How does a small protein grip a surface that is part grease and part charge? At this site on a bacterial NADPH-dependent 7-cyano-7-deazaguanine reductase, a helical stretch mixes leucines, alanines and aromatic rings with arginines and glutamates, then runs into a loop. A binder has to cover the nonpolar parts without stranding polar groups away from water. Every structure and outcome here is a computational prediction, and none comes from an assay.

The target sequence is: MTEQERQALAEKLAALREEALAHTEQALAYMARFGVRPEGRIQPFLPPEARQQHIDRLPYEHAVRQVVVYETEPGEFSAVCPFSGLPDYGVLRIEYVPGSWILELKSLKYYIVSWRNIGAAQEDLTAIIYQDLMRHLEDPEYLRVITVYNVRGGIRTTCTIDSREQGR

The starting design, a 69-residue minibinder, is: SKDEEKLKELIKLLKEKGISEQIIKIVKFMFEEGESFRIILYFLIFNNMDGFISEDDLIDIAYVILKNQ

Modelled complex:
Amino acid sequence: MTEQERQALAEKLAALREEALAHTEQALAYMARFGVRPEGRIQPFLPPEARQQHIDRLPYEHAVRQVVVYETEPGEFSAVCPFSGLPDYGVLRIEYVPGSWILELKSLKYYIVSWRNIGAAQEDLTAIIYQDLMRHLEDPEYLRVITVYNVRGGIRTTCTIDSREQGR
Amino acid sequence: SKDEEKLKELIKLLKEKGISEQIIKIVKFMFEEGESFRIILYFLIFNNMDGFISEDDLIDIAYVILKNQ
Repeated sequence: MTEQERQALAEKLAALREEALAHTEQALAYMARFGVRPEGRIQPFLPPEARQQHIDRLPYEHAVRQVVVYETEPGEFSAVCPFSGLPDYGVLRIEYVPGSWILELKSLKYYIVSWRNIGAAQEDLTAIIYQDLMRHLEDPEYLRVITVYNVRGGIRTTCTIDSREQGR
Repeated sequence: SKDEEKLKELIKLLKEKGISEQIIKIVKFMFEEGESFRIILYFLIFNNMDGFISEDDLIDIAYVILKNQ
């Protein structure tokens, strides 16, 4: 393989990962046919308390209002389904308008990755992530947290929490 | 056949990359069932969602599957 061919495949890898996600159900069916249990691939999952507790933040000292969006690449957000012991993959999207603080991206990335070995239902981890981010941001004009898990059985599951809809 | 030679090359690469014999058996079965190499690649990418195989190794696998297609 030439360096040009390697580079071309590296550039296509994100698209190939997305295409593979559309075939998750078929992959699981083949594993089931061979009696392949995820036991050799399931690591013991940890409780939510084991996640990284701290996210660095930086002062936002400008009067201008901006919407900040952090979004993982497809398939880069992951946690463990506590019922099956199998990983779920998808997207985490964070939208906010800063008050006093912005989230430091490198620290946020490590926080997001810290979820990989944690067992939690999507609804629970979405709530916990929202609460963690709100605590670190303190006074955002708004915060919106969205998780999207990849298609399973023909269903894509989206969980959304928006601070503008809280406190009613 | 040409497809059978590609499968042999793929299986050798998967063993070198440390892919489990259980997964390799599934790949062989998918080929015998008439699944395209593209579908086999999707299966291997799915099996790697936890990052067991490095991105460089995944690129090597994709090359073997996609070359001459």

The binder's helix 2 lies against target Y30 and F34, helix 3 runs along target L16 to M31, and helix 4 covers the target's N-terminal end. Each mutant is made from, and compared with, the reference, meaning the best design so far. All mutations are in the binder.

M30K with E55V is predicted to weaken binding greatly. Binder M30 rests on target Y30, and E55 on target L13. The mutant has no reliable bound pose, so its contacts are unknown, but putting a charge into a nonpolar contact may be costly.

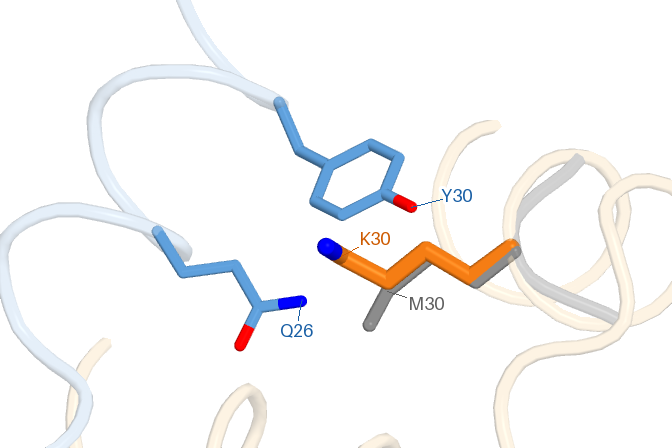
M30K overlaid on the reference pose near target Q26 and Y30, with the old side chain gray, the new one orange and target residues blue. Dashes in these pictures mark polar contacts in a single prediction; the discussion ignores those that don't recur across predictions.

Combining E35Q, Y42W and E55Y is expected to hurt badly. Binder E35 hydrogen-bonds to target Q26 and Y30, while Y42 bonds to target E19 and lies against A20 and H23. No dependable pose emerges, though tryptophan's extra bulk and missing hydroxyl are plausible liabilities.

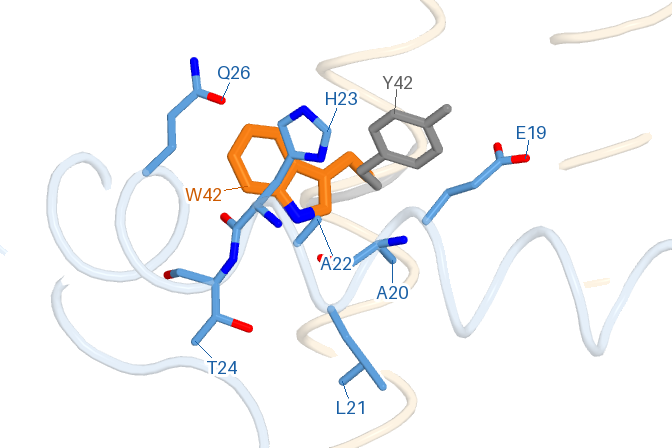
Y42W overlaid on the reference pose, near target E19, A20 and H23.

With Q22F, E35D and Y42S, the modelled interface deteriorates sharply. Binder Q22 normally touches target V36, but this mutant cannot be placed with confidence. Serine removes the ring at 42, and aspartate may be too short for E35's hydrogen bonds.

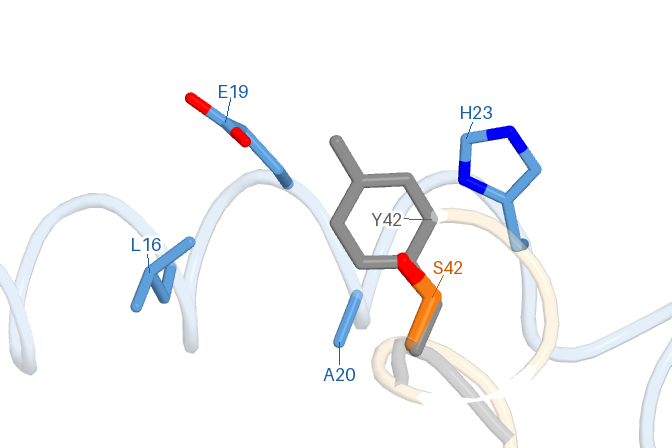
Y42S on the reference pose, beside target E19, A20 and H23.

I26Y plus F29Y is predicted to destabilize the complex. Both original side chains nestle against target Y30 and F34. The new pose is uncertain, but two larger, more polar residues may crowd this aromatic patch.

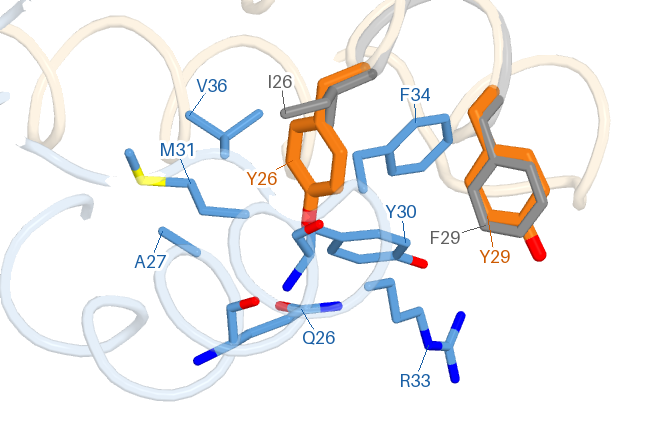
I26Y and F29Y on the reference pose, around target Y30, M31 and F34.

Together, K25R, E35D and Y63P are expected to reduce affinity substantially. Binder K25 only grazes target F34, whereas Y63 covers target M1, E5 and L9. Proline removes that ring and could disrupt helix 4, and E35 is shortened again. No trustworthy pose remains to inspect.

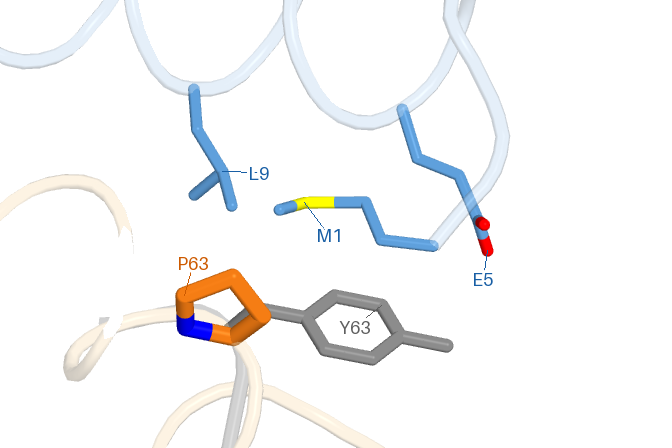
Y63P on the reference pose, with target M1, E5 and L9.

The mutant carrying I23W, I26M and E55Y is predicted to bind far more weakly. Binder I23 has no steady target partner, while I26 and E55 both do. Added bulk could disturb the fold or the interface, but without a reliable pose the cause is open.

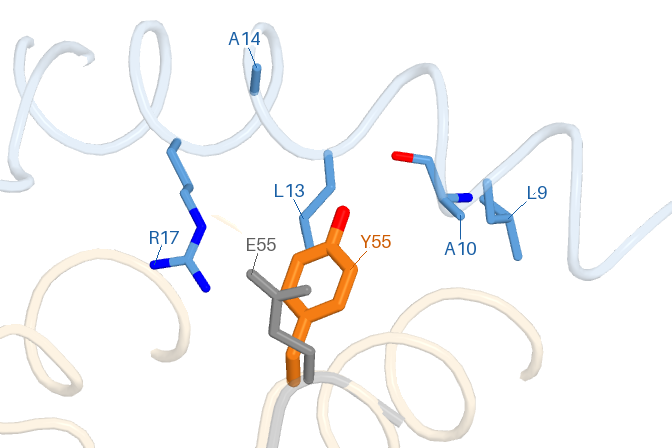
E55Y on the reference pose, near target L13 and R17.

E33D, F43I and I45L are expected to hurt. Binder E33 just brushes target Y30, F43 covers target A27 and M31, and I45 meets target L16, R17 and A20. The new contacts are uncertain, but both helix 3 swaps stay nonpolar, so shape may matter there.

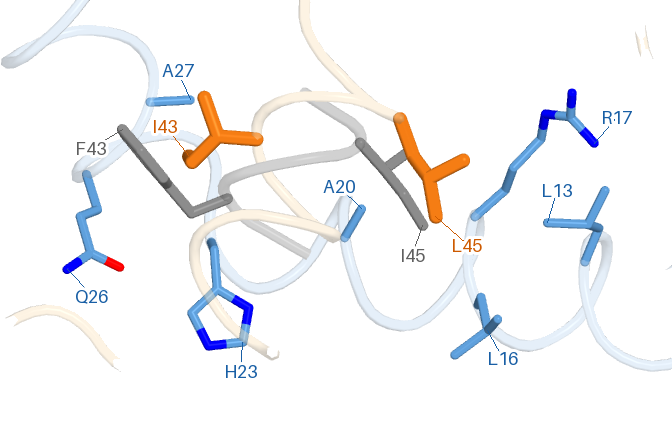
I45L and F43I with target L16, R17, A20 and A27.

The modelled interface also deteriorates with R38Q, F43N and A62V. Glutamine cannot keep R38's salt bridge to target E19, and asparagine replaces a nonpolar ring with a small amide. Binder A62 scarcely reaches target L9. With no convincing pose, the blame cannot be divided.

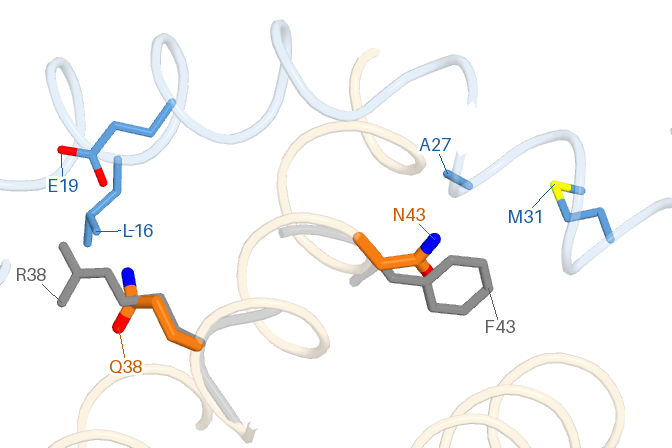
F43N and R38Q on the reference pose, with target E19, A27 and M31.

F29V, R38F and I59V leave predicted binding about the same, so the starting design remains the reference. V29 keeps only target F34, and V59 adds target L13. Target E19 loses its bonds to binder R38 and Y42, but binder E33 gains bonds to target Y30 and R33, and binder D56 a backbone hydrogen bond with target R6. Gains may offset losses.

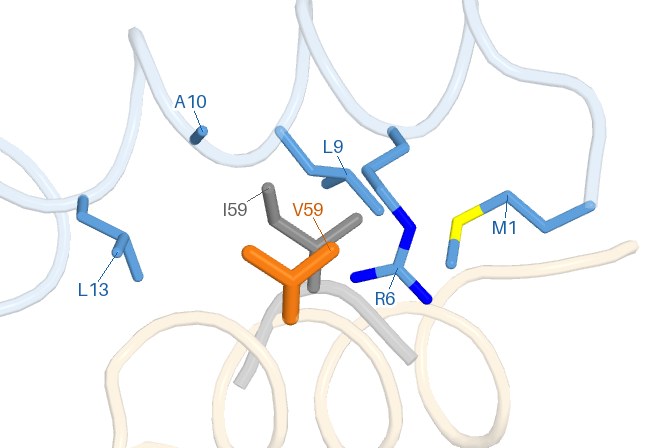
I59V among target M1, R6, L9, A10 and L13.

I45F with D50G is expected to reduce affinity, though with some doubt. The pose is unresolved. A phenyl ring may fit poorly in I45's place by target L16 and A20, and glycine may loosen helix 3, even though D50 barely reaches target R41.

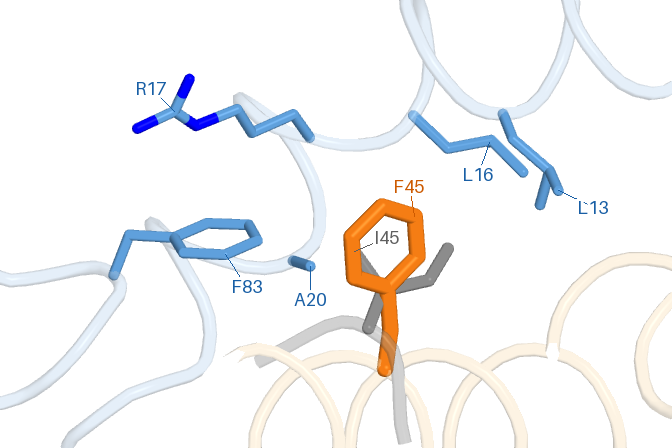
I45F with target L13, L16, R17, A20 and F83.

F52K with L58M is predicted to strengthen binding, and this mutant becomes the reference. Neither residue at 52 holds a steady target contact, and M58 touches target L13 less than leucine did. Elsewhere, binder I26 gains target V36 and A62 settles on target L9, but other packing is lost and binder R38 nears the like-charged target K12. The contacts do not readily explain the gain.

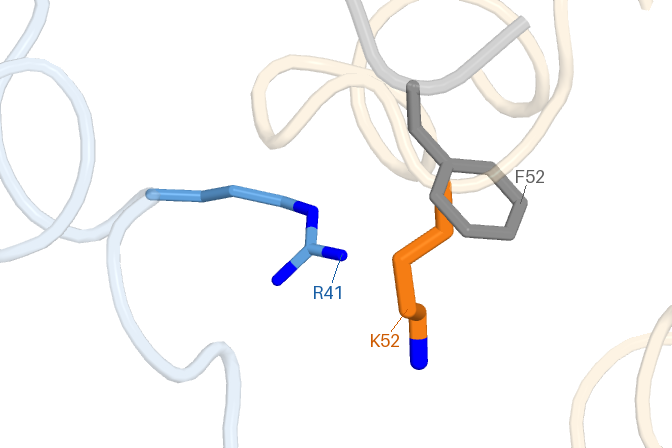
F52K and target R41.

Adding E33D, F46Y and A62I is expected to enhance affinity greatly, and all three carry forward. D33 now hydrogen-bonds to target Y30. Y46 keeps the ring's contacts with target T24, A27, L28 and M31 while trading P38 for I42, and I62 reaches target L13 and L16 instead of L9. Binder Q22 and N48 also gain hydrogen bonds, and the like-charge encounter disappears. Better packing and polar pairing probably both contribute. E33D also appeared in a losing mutant, so its company matters.

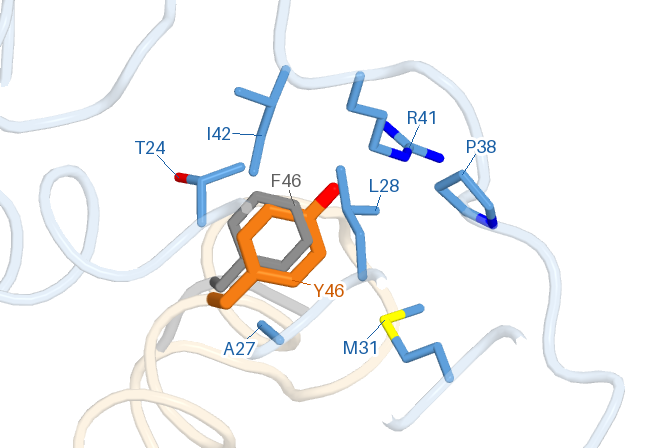
F46Y among target T24, A27, L28, M31 and I42.

K25G and D50R together are predicted to weaken binding. In the reference, binder D50 now accepts hydrogen bonds from the backbone of target E39 and G40. Arginine's side chain cannot play that role and merely skims target M31. G25 also gives up most of lysine's contact with target F34, so either mutation could be responsible.

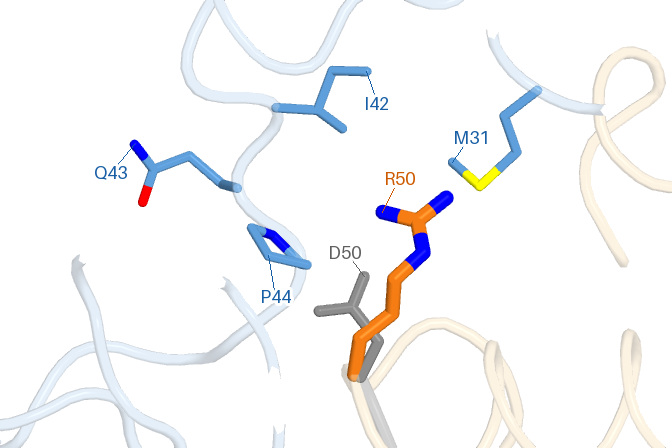
D50R near target M31, I42, Q43 and P44, with the old binder overlaid on the new pose.

L41E with Y46M is predicted to destabilize the complex severely. Methionine removes the ring spanning target T24 to M31, and glutamate puts a charge near the nonpolar target L16. Both are plausible causes, though no reliable pose shows the consequences.

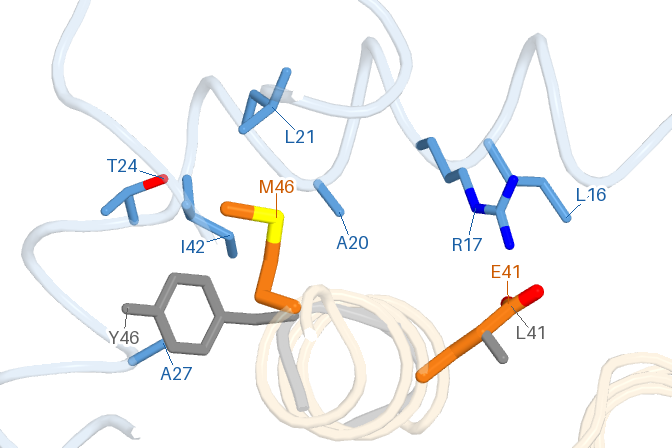
Y46M and L41E on the reference pose, with target L16, T24, A27 and I42.

With F29A, N48E and Y63H, the modelled interface improves, giving a new reference. E48 turns a hydrogen bond with target R17 into a salt bridge, and H63 keeps target M1 and L9. A29 retains target F34 but releases Y30 and R33, perhaps making room for the new salt bridge from binder D33 to target R33. Binder D50 also adds a bond to the backbone of target R41.

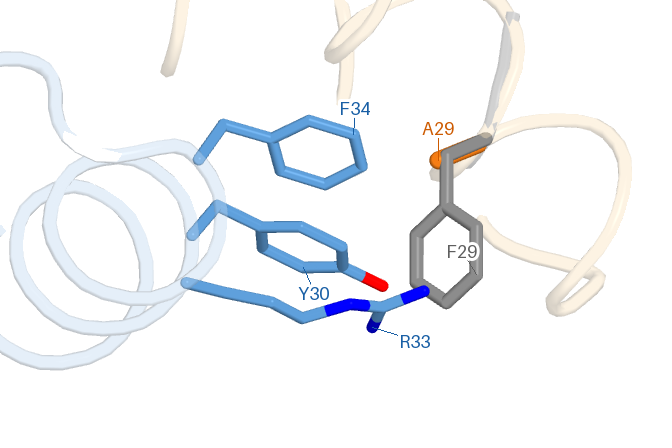
F29A beside target Y30, R33 and F34.

M49Y, D50M and H63L are expected to hurt considerably. Binder M49 lies against target R17, L21 and I42, whereas tyrosine finds no steady partner. M50 still touches target P38 but loses the hydrogen bonds to the loop, and L63 keeps only target L9. A little new packing from helix 4 apparently cannot compensate.

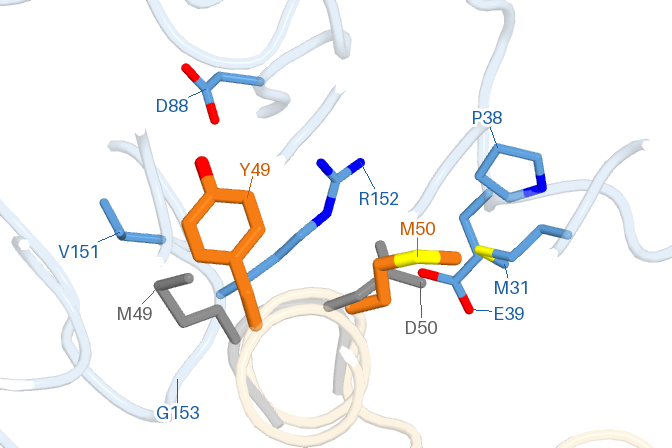
D50M and M49Y with target M31, P38, E39 and R152, the old binder overlaid on the new pose.

The best design overall is therefore the F29A, N48E and Y63H mutant, which inherits E33D, F46Y, F52K, L58M and A62I. It is predicted to bind far better than the start, with a confidently modelled interface.

Its sequence is: SKDEEKLKELIKLLKEKGISEQIIKIVKAMFEDGESFRIILYFLIYNEMDGKISEDDMIDIIHVILKNQ

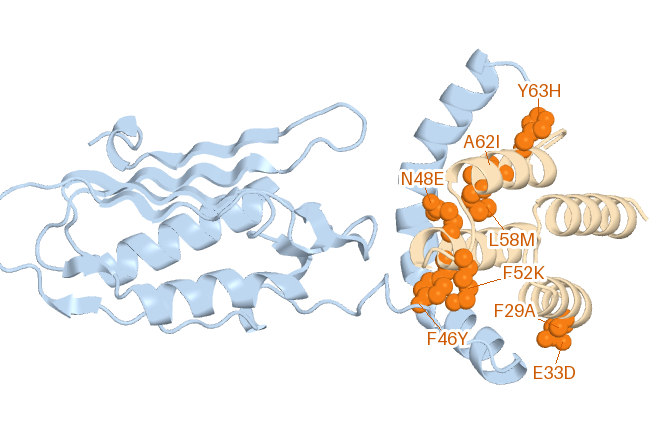
The final complex, with the target pale blue, the binder pale orange and side chains that differ from the start as orange spheres.

What does this target want? Because mutations always came in groups, any rule for one position is an inference. The predictions favor a nonpolar center on binder helix 3: rings at 42, 43 and 46, with I45 and M49, covering target L16 through M31. On either side, they favor binder I26 against target Y30 and F34, and branched side chains at 59 and 62 against the target's N-terminal leucines. Position 29 can be small, and histidine serves at 63.

Around that center, the predictions favor acidic binder residues with specific partners: D33 for target Y30 and R33, E35 for target Q26 and Y30, E48 and E55 for target R17, D60 for target R6, and D50 for the backbone of the target loop. The salt bridge from binder R38 appears replaceable. They disfavor combinations that remove the central rings, replace E35, D50 or E55, put charge at 30 or 41, or introduce glycine or proline into the helices.